The target is a TriTu family immunity protein from Clostridium beijerinckii.

Target sequence: MHNIFRNWIKEKRNELLKLGVIVEICDFSNEKYKESPDPAQRIYLDTDFYTASICVWESGQMDVQIINISTGEQILYDYKDNLGKDIDFNIILKPYIDKIVEYPKEYKKKF

Starting nanobody, numbered sequentially rather than by an antibody scheme: DVQLQASGGGSVQAGGSLRLSCVASQNVSDLASMGWYRQVPGSQRERVALIYDDTILYAGSVEGRFTISRDNAKNSIYLQMNNLKPEDSAVYYCRARKGGLYWGQGTQVTVSS

Here is the predicted structure of the unmutated complex.
Amino acid sequence: MHNIFRNWIKEKRNELLKLGVIVEICDFSNEKYKESPDPAQRIYLDTDFYTASICVWESGQMDVQIINISTGEQILYDYKDNLGKDIDFNIILKPYIDKIVEYPKEYKKKF
Amino acid sequence: DVQLQASGGGSVQAGGSLRLSCVASQNVSDLASMGWYRQVPGSQRERVALIYDDTILYAGSVEGRFTISRDNAKNSIYLQMNNLKPEDSAVYYCRARKGGLYWGQGTQVTVSS
């Protein structure tokens, strides 16, 4: 699961950059994560106003956190305990990417 | 743990130029990104320019007027600001990412008409 996510983000990086989204792919190659029974891939996505952290585990778990850079406010936290079998990260991650590219005139908690 | 020291702010007439500098406590080549943000009191802090690997991003409002650059030997980035406008007046912050986000202290830029 997490390797599929890593490959997807590497392929998607340039498209996200055109949207103003800067991607950092976390390197877990030599530390505690090598020996984890449930390995993970974490990335950070930064825009003008927001920073997001997205982590996907081999087990199919995912968490997403979005923070307003200016205020430190957590705008969103989502957790999924199982992403399922037919994974398409373009679909799964679209609401989060749409959220971080928004201007911060948002409607606060209506969603 | 990254420490950042920003400098080079000041006052200038519209159409003038300033150069901001930011020195990092670590090699700038080891950072995932470095760049400049700005904030006017009461407003959101906004990204002005960013270096990310071989990619440079500019805010649309500064493109063609501002140039970000990196000097790895001095662990520094710079923001050359040309053709300054009153709407560029703000506190400018240097930012670095290395897992977490790190900010320098601000440097004031004031552009008078």
């Amino acid at each position: 699961m997490h390797n599929i996510f890593r490959n997807w983000i590497k392929e998607k990086r340039n498209e996200l950059l055109k949207l103003g989204v800067i991607v950092e792919i976390c390197d877990f190659s030599n530390e505690k994560y090598k020996e984890s029974p449930d390995p993970a891939q974490r990335i950070y996505l930064d825009t003008d106003f927001y920073t997001a952290s997205i982590c996907v585990w081999e087990s199919g778990q995912m968490d997403v956190q979005i923070i307003n850079i200016s205020t430190g406010e957590q705008i969103l936290y989502d957790y999924k305990d199982n992403l399922g079998k037919d994974i398409d990260f373009n679909i799964i991650l679209k609401p989060y990417i749409d959220k971080i590219v928004e201007y911060p005139k948002e409607y606060k908690k209506k969603f | 743990d990254v420490q950042l020291q920003a400098s080079g702010g000041g006052s200038v007439q519209a159409g003038g130029s300033l150069r901001l500098s930011c020195v990092a406590s670590q090699n700038v080549s080891d950072l995932a990104s470095m760049g400049w943000y700005r904030q006017v009191p009461g407003s959101q802090r906004e990204r002005v320019a960013l270096i990310y690997d071989d990619t440079i991003l500019y805010a649309g409002s500064v493109e063609g007027r501002f140039t970000i650059s990196r000097d790895n030997a001095k662990n520094s980035i710079y923001l050359q600001m040309n053709n300054l406008k009153p709407e560029d007046s703000a506190v400018y912050y240097c930012r670095a990412r290395k897992g977490g986000l790190y900010w320098g202290q601000g440097t004031q830029v004031t552009v008078s008409s």

All structures and binding effects described here are computed predictions, not laboratory measurements.

## Mutant 1

Would you expect Y52F and D53V, both in CDR2, to help this binder engage the target?

Result: No, they are predicted to hinder engagement. The pair removes a hydroxyl and a negative charge, but neither design has a reliable pose, so contacts cannot explain the decline. The starting nanobody remains the reference, the best design so far.

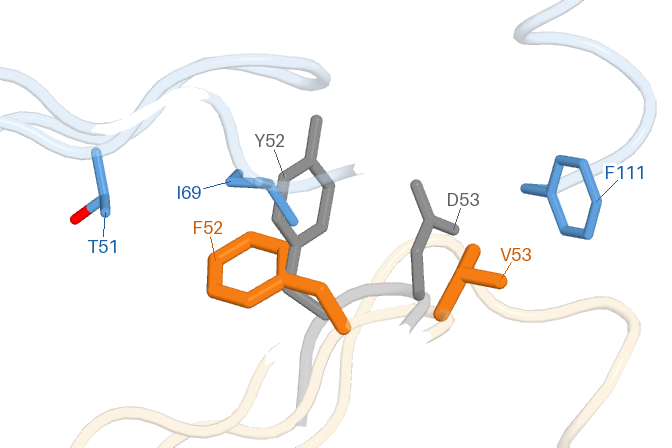
Y52F and D53V near target T51, I69 and F111, with the old binder laid onto the new pose (old side chains gray, new orange, target blue). Dashes in these pictures mark polar contacts in a single prediction; some don't hold up in repeat predictions, and the text doesn't count them.

## Mutant 2

Do A32V in CDR1 and L101I in CDR3 damage binding?

Result: They don't; predicted binding improves, and this becomes the reference. A credible pose emerges, with V32 against target E24 and I101 against target T51. These beta-branched side chains may fit the target's strands better, though neither can be credited alone.

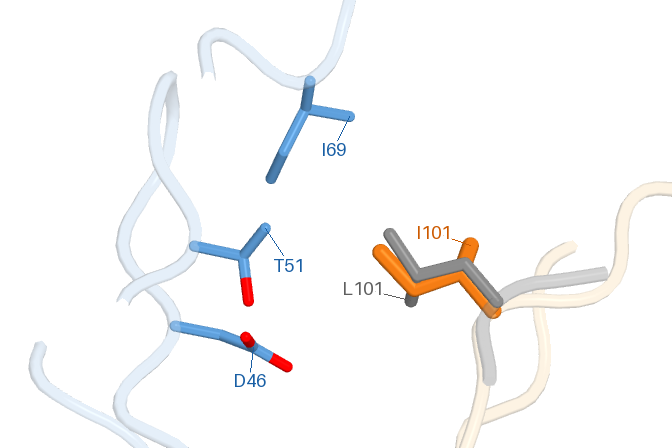
L101I beside target D46, T51 and I69.

## Mutant 3

How would V32R and Y52W change the binder's engagement?

Result: They weaken predicted engagement and are dropped. In the reference, V32 touches target E24, while Y52 rests on target L17, I22 and V23 and hydrogen bonds to R13 and the V23 backbone. The mutant has no dependable pose, perhaps because one or both larger side chains fit poorly.

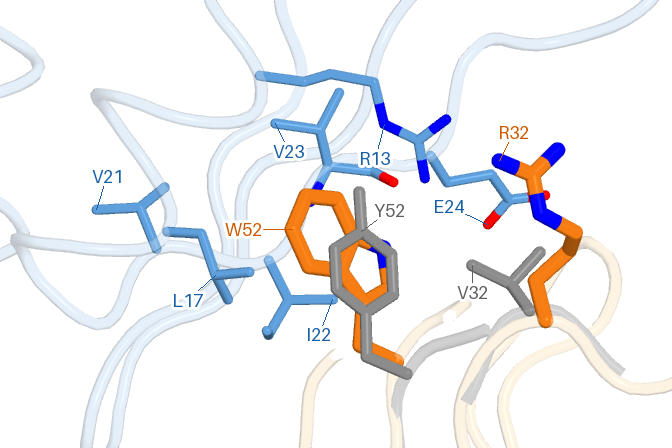
Y52W and V32R laid onto the earlier pose, near target R13, L17, I22, V23 and E24.

## Mutant 4

How is the thermodynamic favourability of binding affected by S33A in CDR1?

Result: It goes up in the prediction, giving a new reference. Serine and alanine both only graze target I22. Elsewhere, binder R45 and R47 lose hydrogen bonds to target S70 and G20 respectively, and binder L57 leaves target I22. The contacts do not explain the gain.

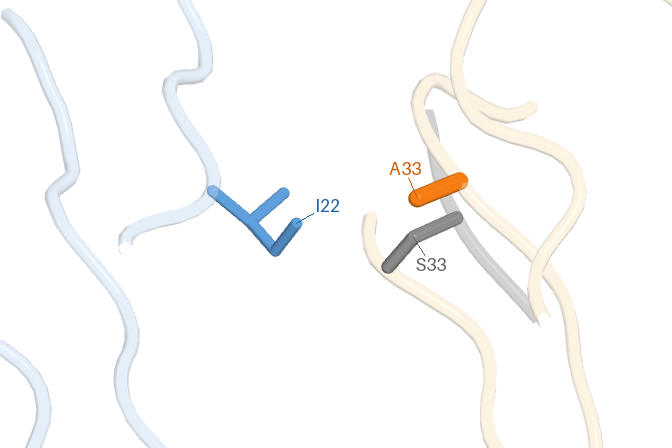
S33A beside target I22.

## Mutant 5

Would you expect M34I in CDR1 and T55D in CDR2 to help engagement?

Result: Yes, they are predicted to help, and both join the reference. Position 34 has no lasting target contact before or after. Unlike threonine, D55 reaches the target's helix, forming a salt bridge with R13 and touching L17. That charge pairing plausibly helps, although M34I may contribute indirectly.

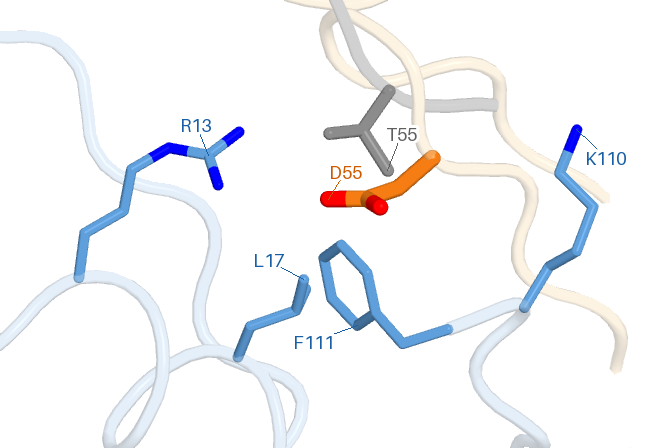
T55D with target R13, L17, K110 and F111.

## Mutant 6

Does I101Y damage binding to the target?

Result: It does; predicted binding suffers greatly, so I101 stays. Isoleucine lies against target T51 and I69, whereas tyrosine keeps only T51. The long, flat side chain seems ill suited to this patch. New contacts from binder Q44 to target E106 and binder R95 to target I69 do not compensate.

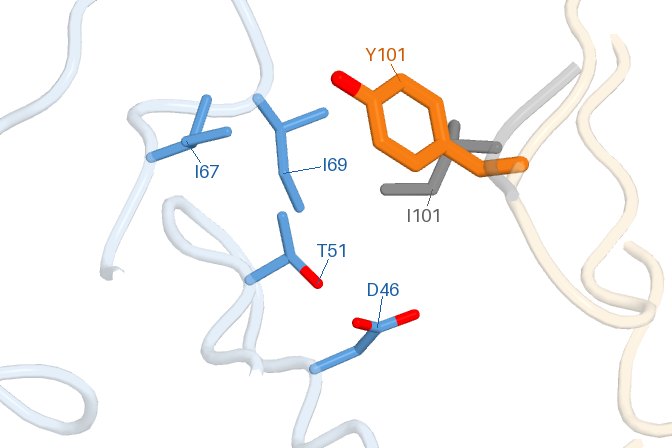
I101Y among target D46, T51, I67 and I69.

## Mutant 7

How would Y58M in CDR2 and R97F in CDR3 change engagement?

Result: They sharply weaken modelled engagement, and the reference stands. R97 forms salt bridges with target E24 and D46, hydrogen bonds to T51 and leans on Y44. Uncharged phenylalanine merely touches D46. Position 58 makes no persistent contact either way, so losing arginine's network is the likelier cause.

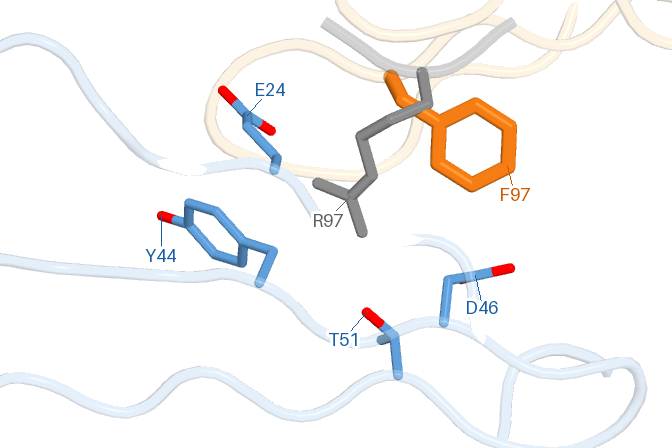
R97F with target E24, Y44, D46 and T51.

## Mutant 8

How is the favourability of binding affected by Y52R and I101V?

Result: It is predicted to fall steeply, and neither is kept. The mutant cannot be placed reliably. Arginine at 52 could repel target R13, tyrosine's hydrogen-bond partner, while valine shortens the side chain that spans target T51 and I69. Either change may matter.

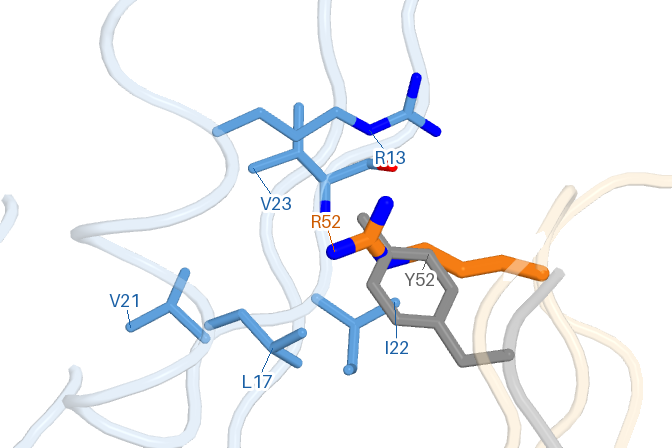
Y52R near target R13, L17, I22 and V23.

## Mutant 9

Would you expect V28I in CDR1 to help this binder engage?

Result: No, predicted engagement seems unaffected, and the reference keeps V28. Neither residue holds a contact with the target, so the extra carbon presumably has little to act on.

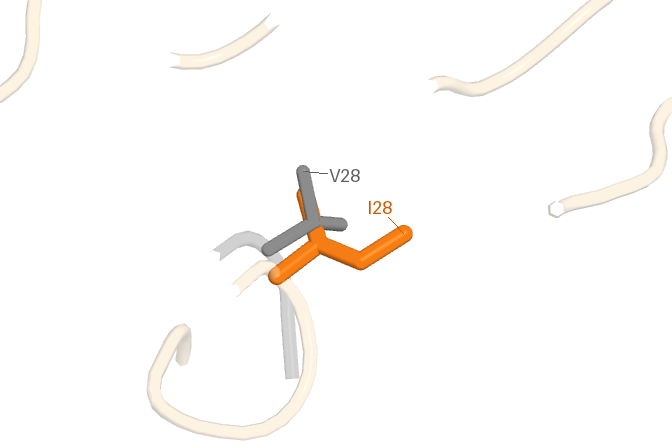
V28I, with no target residue close enough to draw.

## Mutant 10

Do Y52F and R97P damage binding?

Result: They do; computed binding suffers badly, and both are discarded. F52 retains packing but lacks the hydroxyl for hydrogen bonding to target R13 and V23. P97 touches only target D46 and forms no salt bridges. The pose also shifts: binder G99 loses its backbone hydrogen bond to target E24, and binder I101 leaves target T51. Proline may distort CDR3, but the two effects cannot be separated.

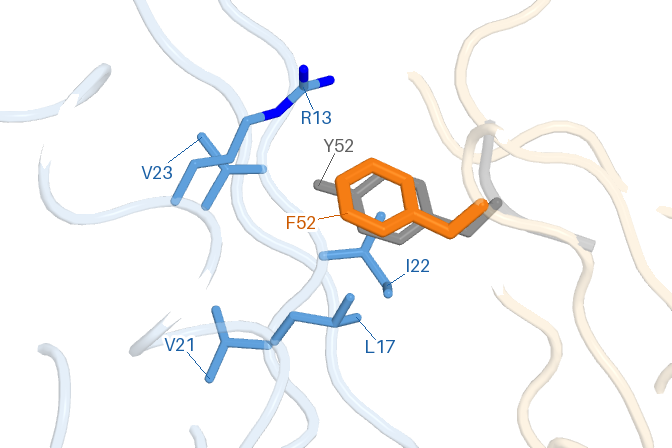
Y52F near target R13, L17, I22 and V23.

## Mutant 11

How would V32A and I101L, restoring two starting residues, change engagement?

Result: They greatly weaken predicted engagement, so the reference holds. A32 still meets target E24, but L101 only brushes target T51 and loses I69. Leucine and isoleucine are the same size, suggesting that branching matters, though the smaller residue at 32 may also cost something.

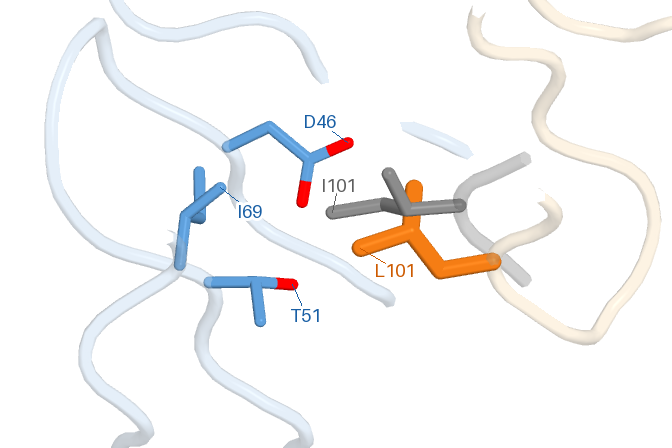
I101L beside target D46, T51 and I69.

## Mutant 12

How is the favourability of binding affected by L57F in CDR2 together with I101V?

Result: It goes down in the model, and neither is retained. F57 contacts target L17 as leucine does. V101, one carbon shorter than isoleucine, skims target D46 and T51 and misses I69, while binder R97 loses its hydrogen bond to T51. Looser CDR3 packing is a plausible cause.

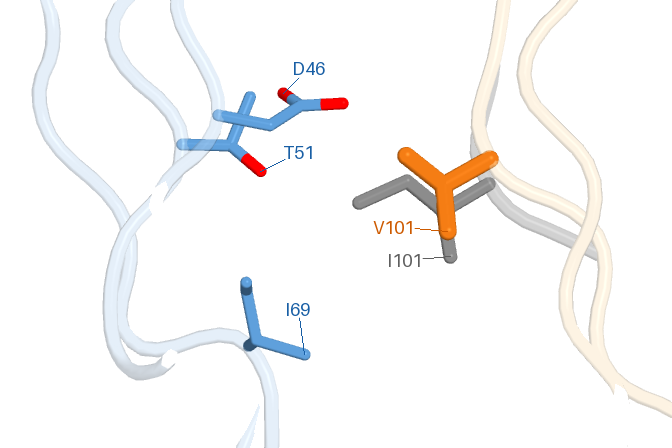
I101V beside target D46, T51 and I69.

## Mutant 13

Would you expect G100N and I101V, neighbours in CDR3, to help engagement?

Result: No, they are expected to hinder it, leaving the reference unchanged. G100 lightly touches target E24 and I101 covers target T51 and I69, but neither replacement maintains any contact. Valine's shorter reach or the loss of glycine's flexibility could be responsible.

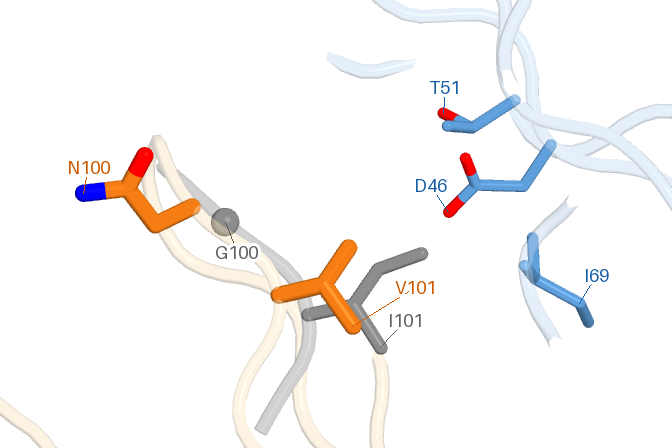
G100N and I101V near target D46, T51 and I69.

## Mutant 14

Does I56T in CDR2, combined with R97F, damage binding?

Result: It does; predicted binding suffers severely, and the pair is dropped. Position 56 has no stable contact in either form. F97 again gives up arginine's salt bridges and hydrogen bond, touching only target D46, and binder I101 loses target I69. Two large losses sharing R97F suggest that this acidic patch needs a positive partner.

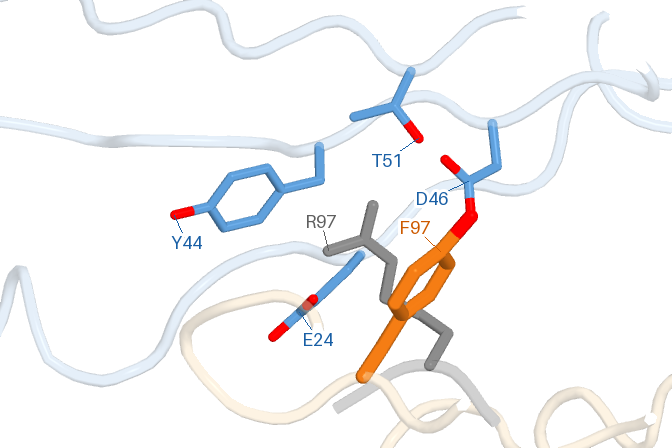
R97F with target E24, Y44, D46 and T51.

## Mutant 15

How would D30S in CDR1 and R95I in CDR3 change engagement?

Result: They strengthen predicted engagement, making this the reference. Position 30 has no regular target contact either way. R95 grazes target D46, T47 and I69, and I95 only I69. Meanwhile, binder framework residue Y37 gains hydrogen bonds to the backbone of target T47 and D48 and settles against D48. Removing the long arginine may let Y37 approach, though D30S could share the credit.

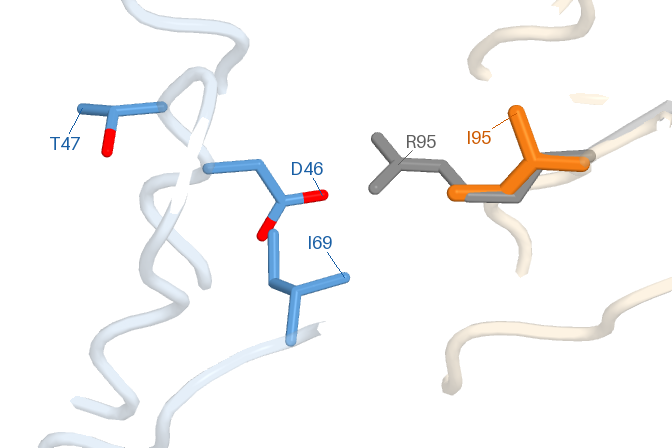
R95I near target D46, T47 and I69.

## Mutant 16

How is the thermodynamic favourability of binding affected by D53G?

Result: It is essentially unaffected in the prediction, and D53 stays. Glycine gives up a salt bridge with target R13, so that pairing appears dispensable here, perhaps because exposed charges are also well satisfied by water.

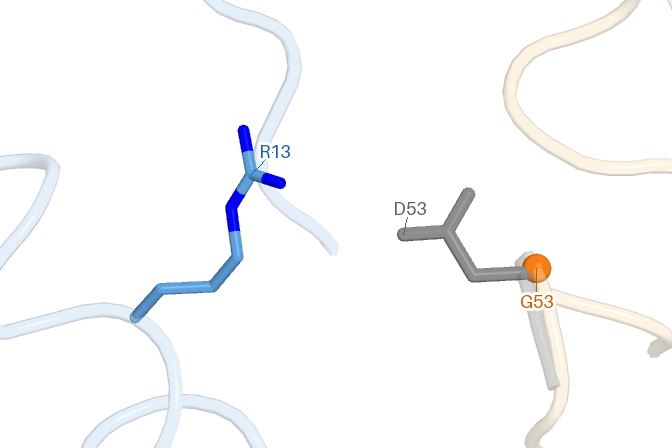
D53G beside target R13.

## What does this target want from a binder?

Mutant 15 is the best design overall, carrying D30S, A32V, S33A, M34I, T55D, R95I and L101I. Its predicted binding is far better than the starting nanobody's, and its interface is modelled with moderate confidence.

Final sequence: DVQLQASGGGSVQAGGSLRLSCVASQNVSSLVAIGWYRQVPGSQRERVALIYDDDILYAGSVEGRFTISRDNAKNSIYLQMNNLKPEDSAVYYCIARKGGIYWGQGTQVTVSS

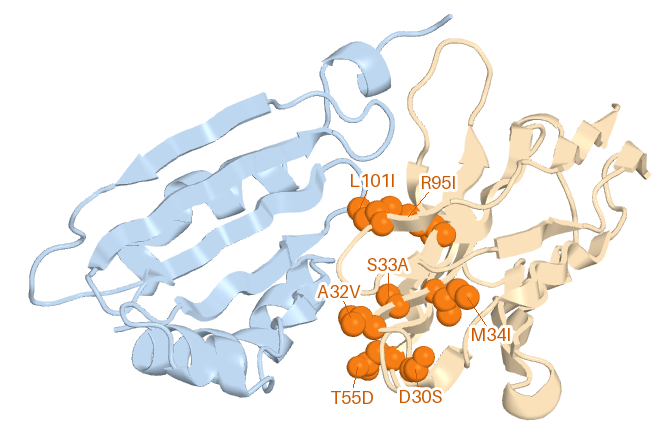
The final complex, with the target pale blue, the binder pale orange and side chains that differ from the start as orange spheres.

In CDR3, the predictions favor arginine at 97 to pair with target E24 and D46, and isoleucine at 101 to span target T51 and I69. In CDR2, they favor tyrosine at 52 for both packing and hydrogen bonding, with L50 and L57 covering the hydrophobic patch at target L17 and I22. V32, A33, D55 and I95 accompany gains, although only A33 is tested alone.

The framework also carries the modelled interface. Binder Y37 and R47 hold target T47 and D48, binder Q44, R45 and E46 add hydrogen bonds, and binder W103 rests on target I69.

The predictions argue against phenylalanine or proline at 97, against tyrosine, leucine or valine at 101, and against phenylalanine, tryptophan or arginine at 52. Except for I101Y, these warnings rest on paired replacements.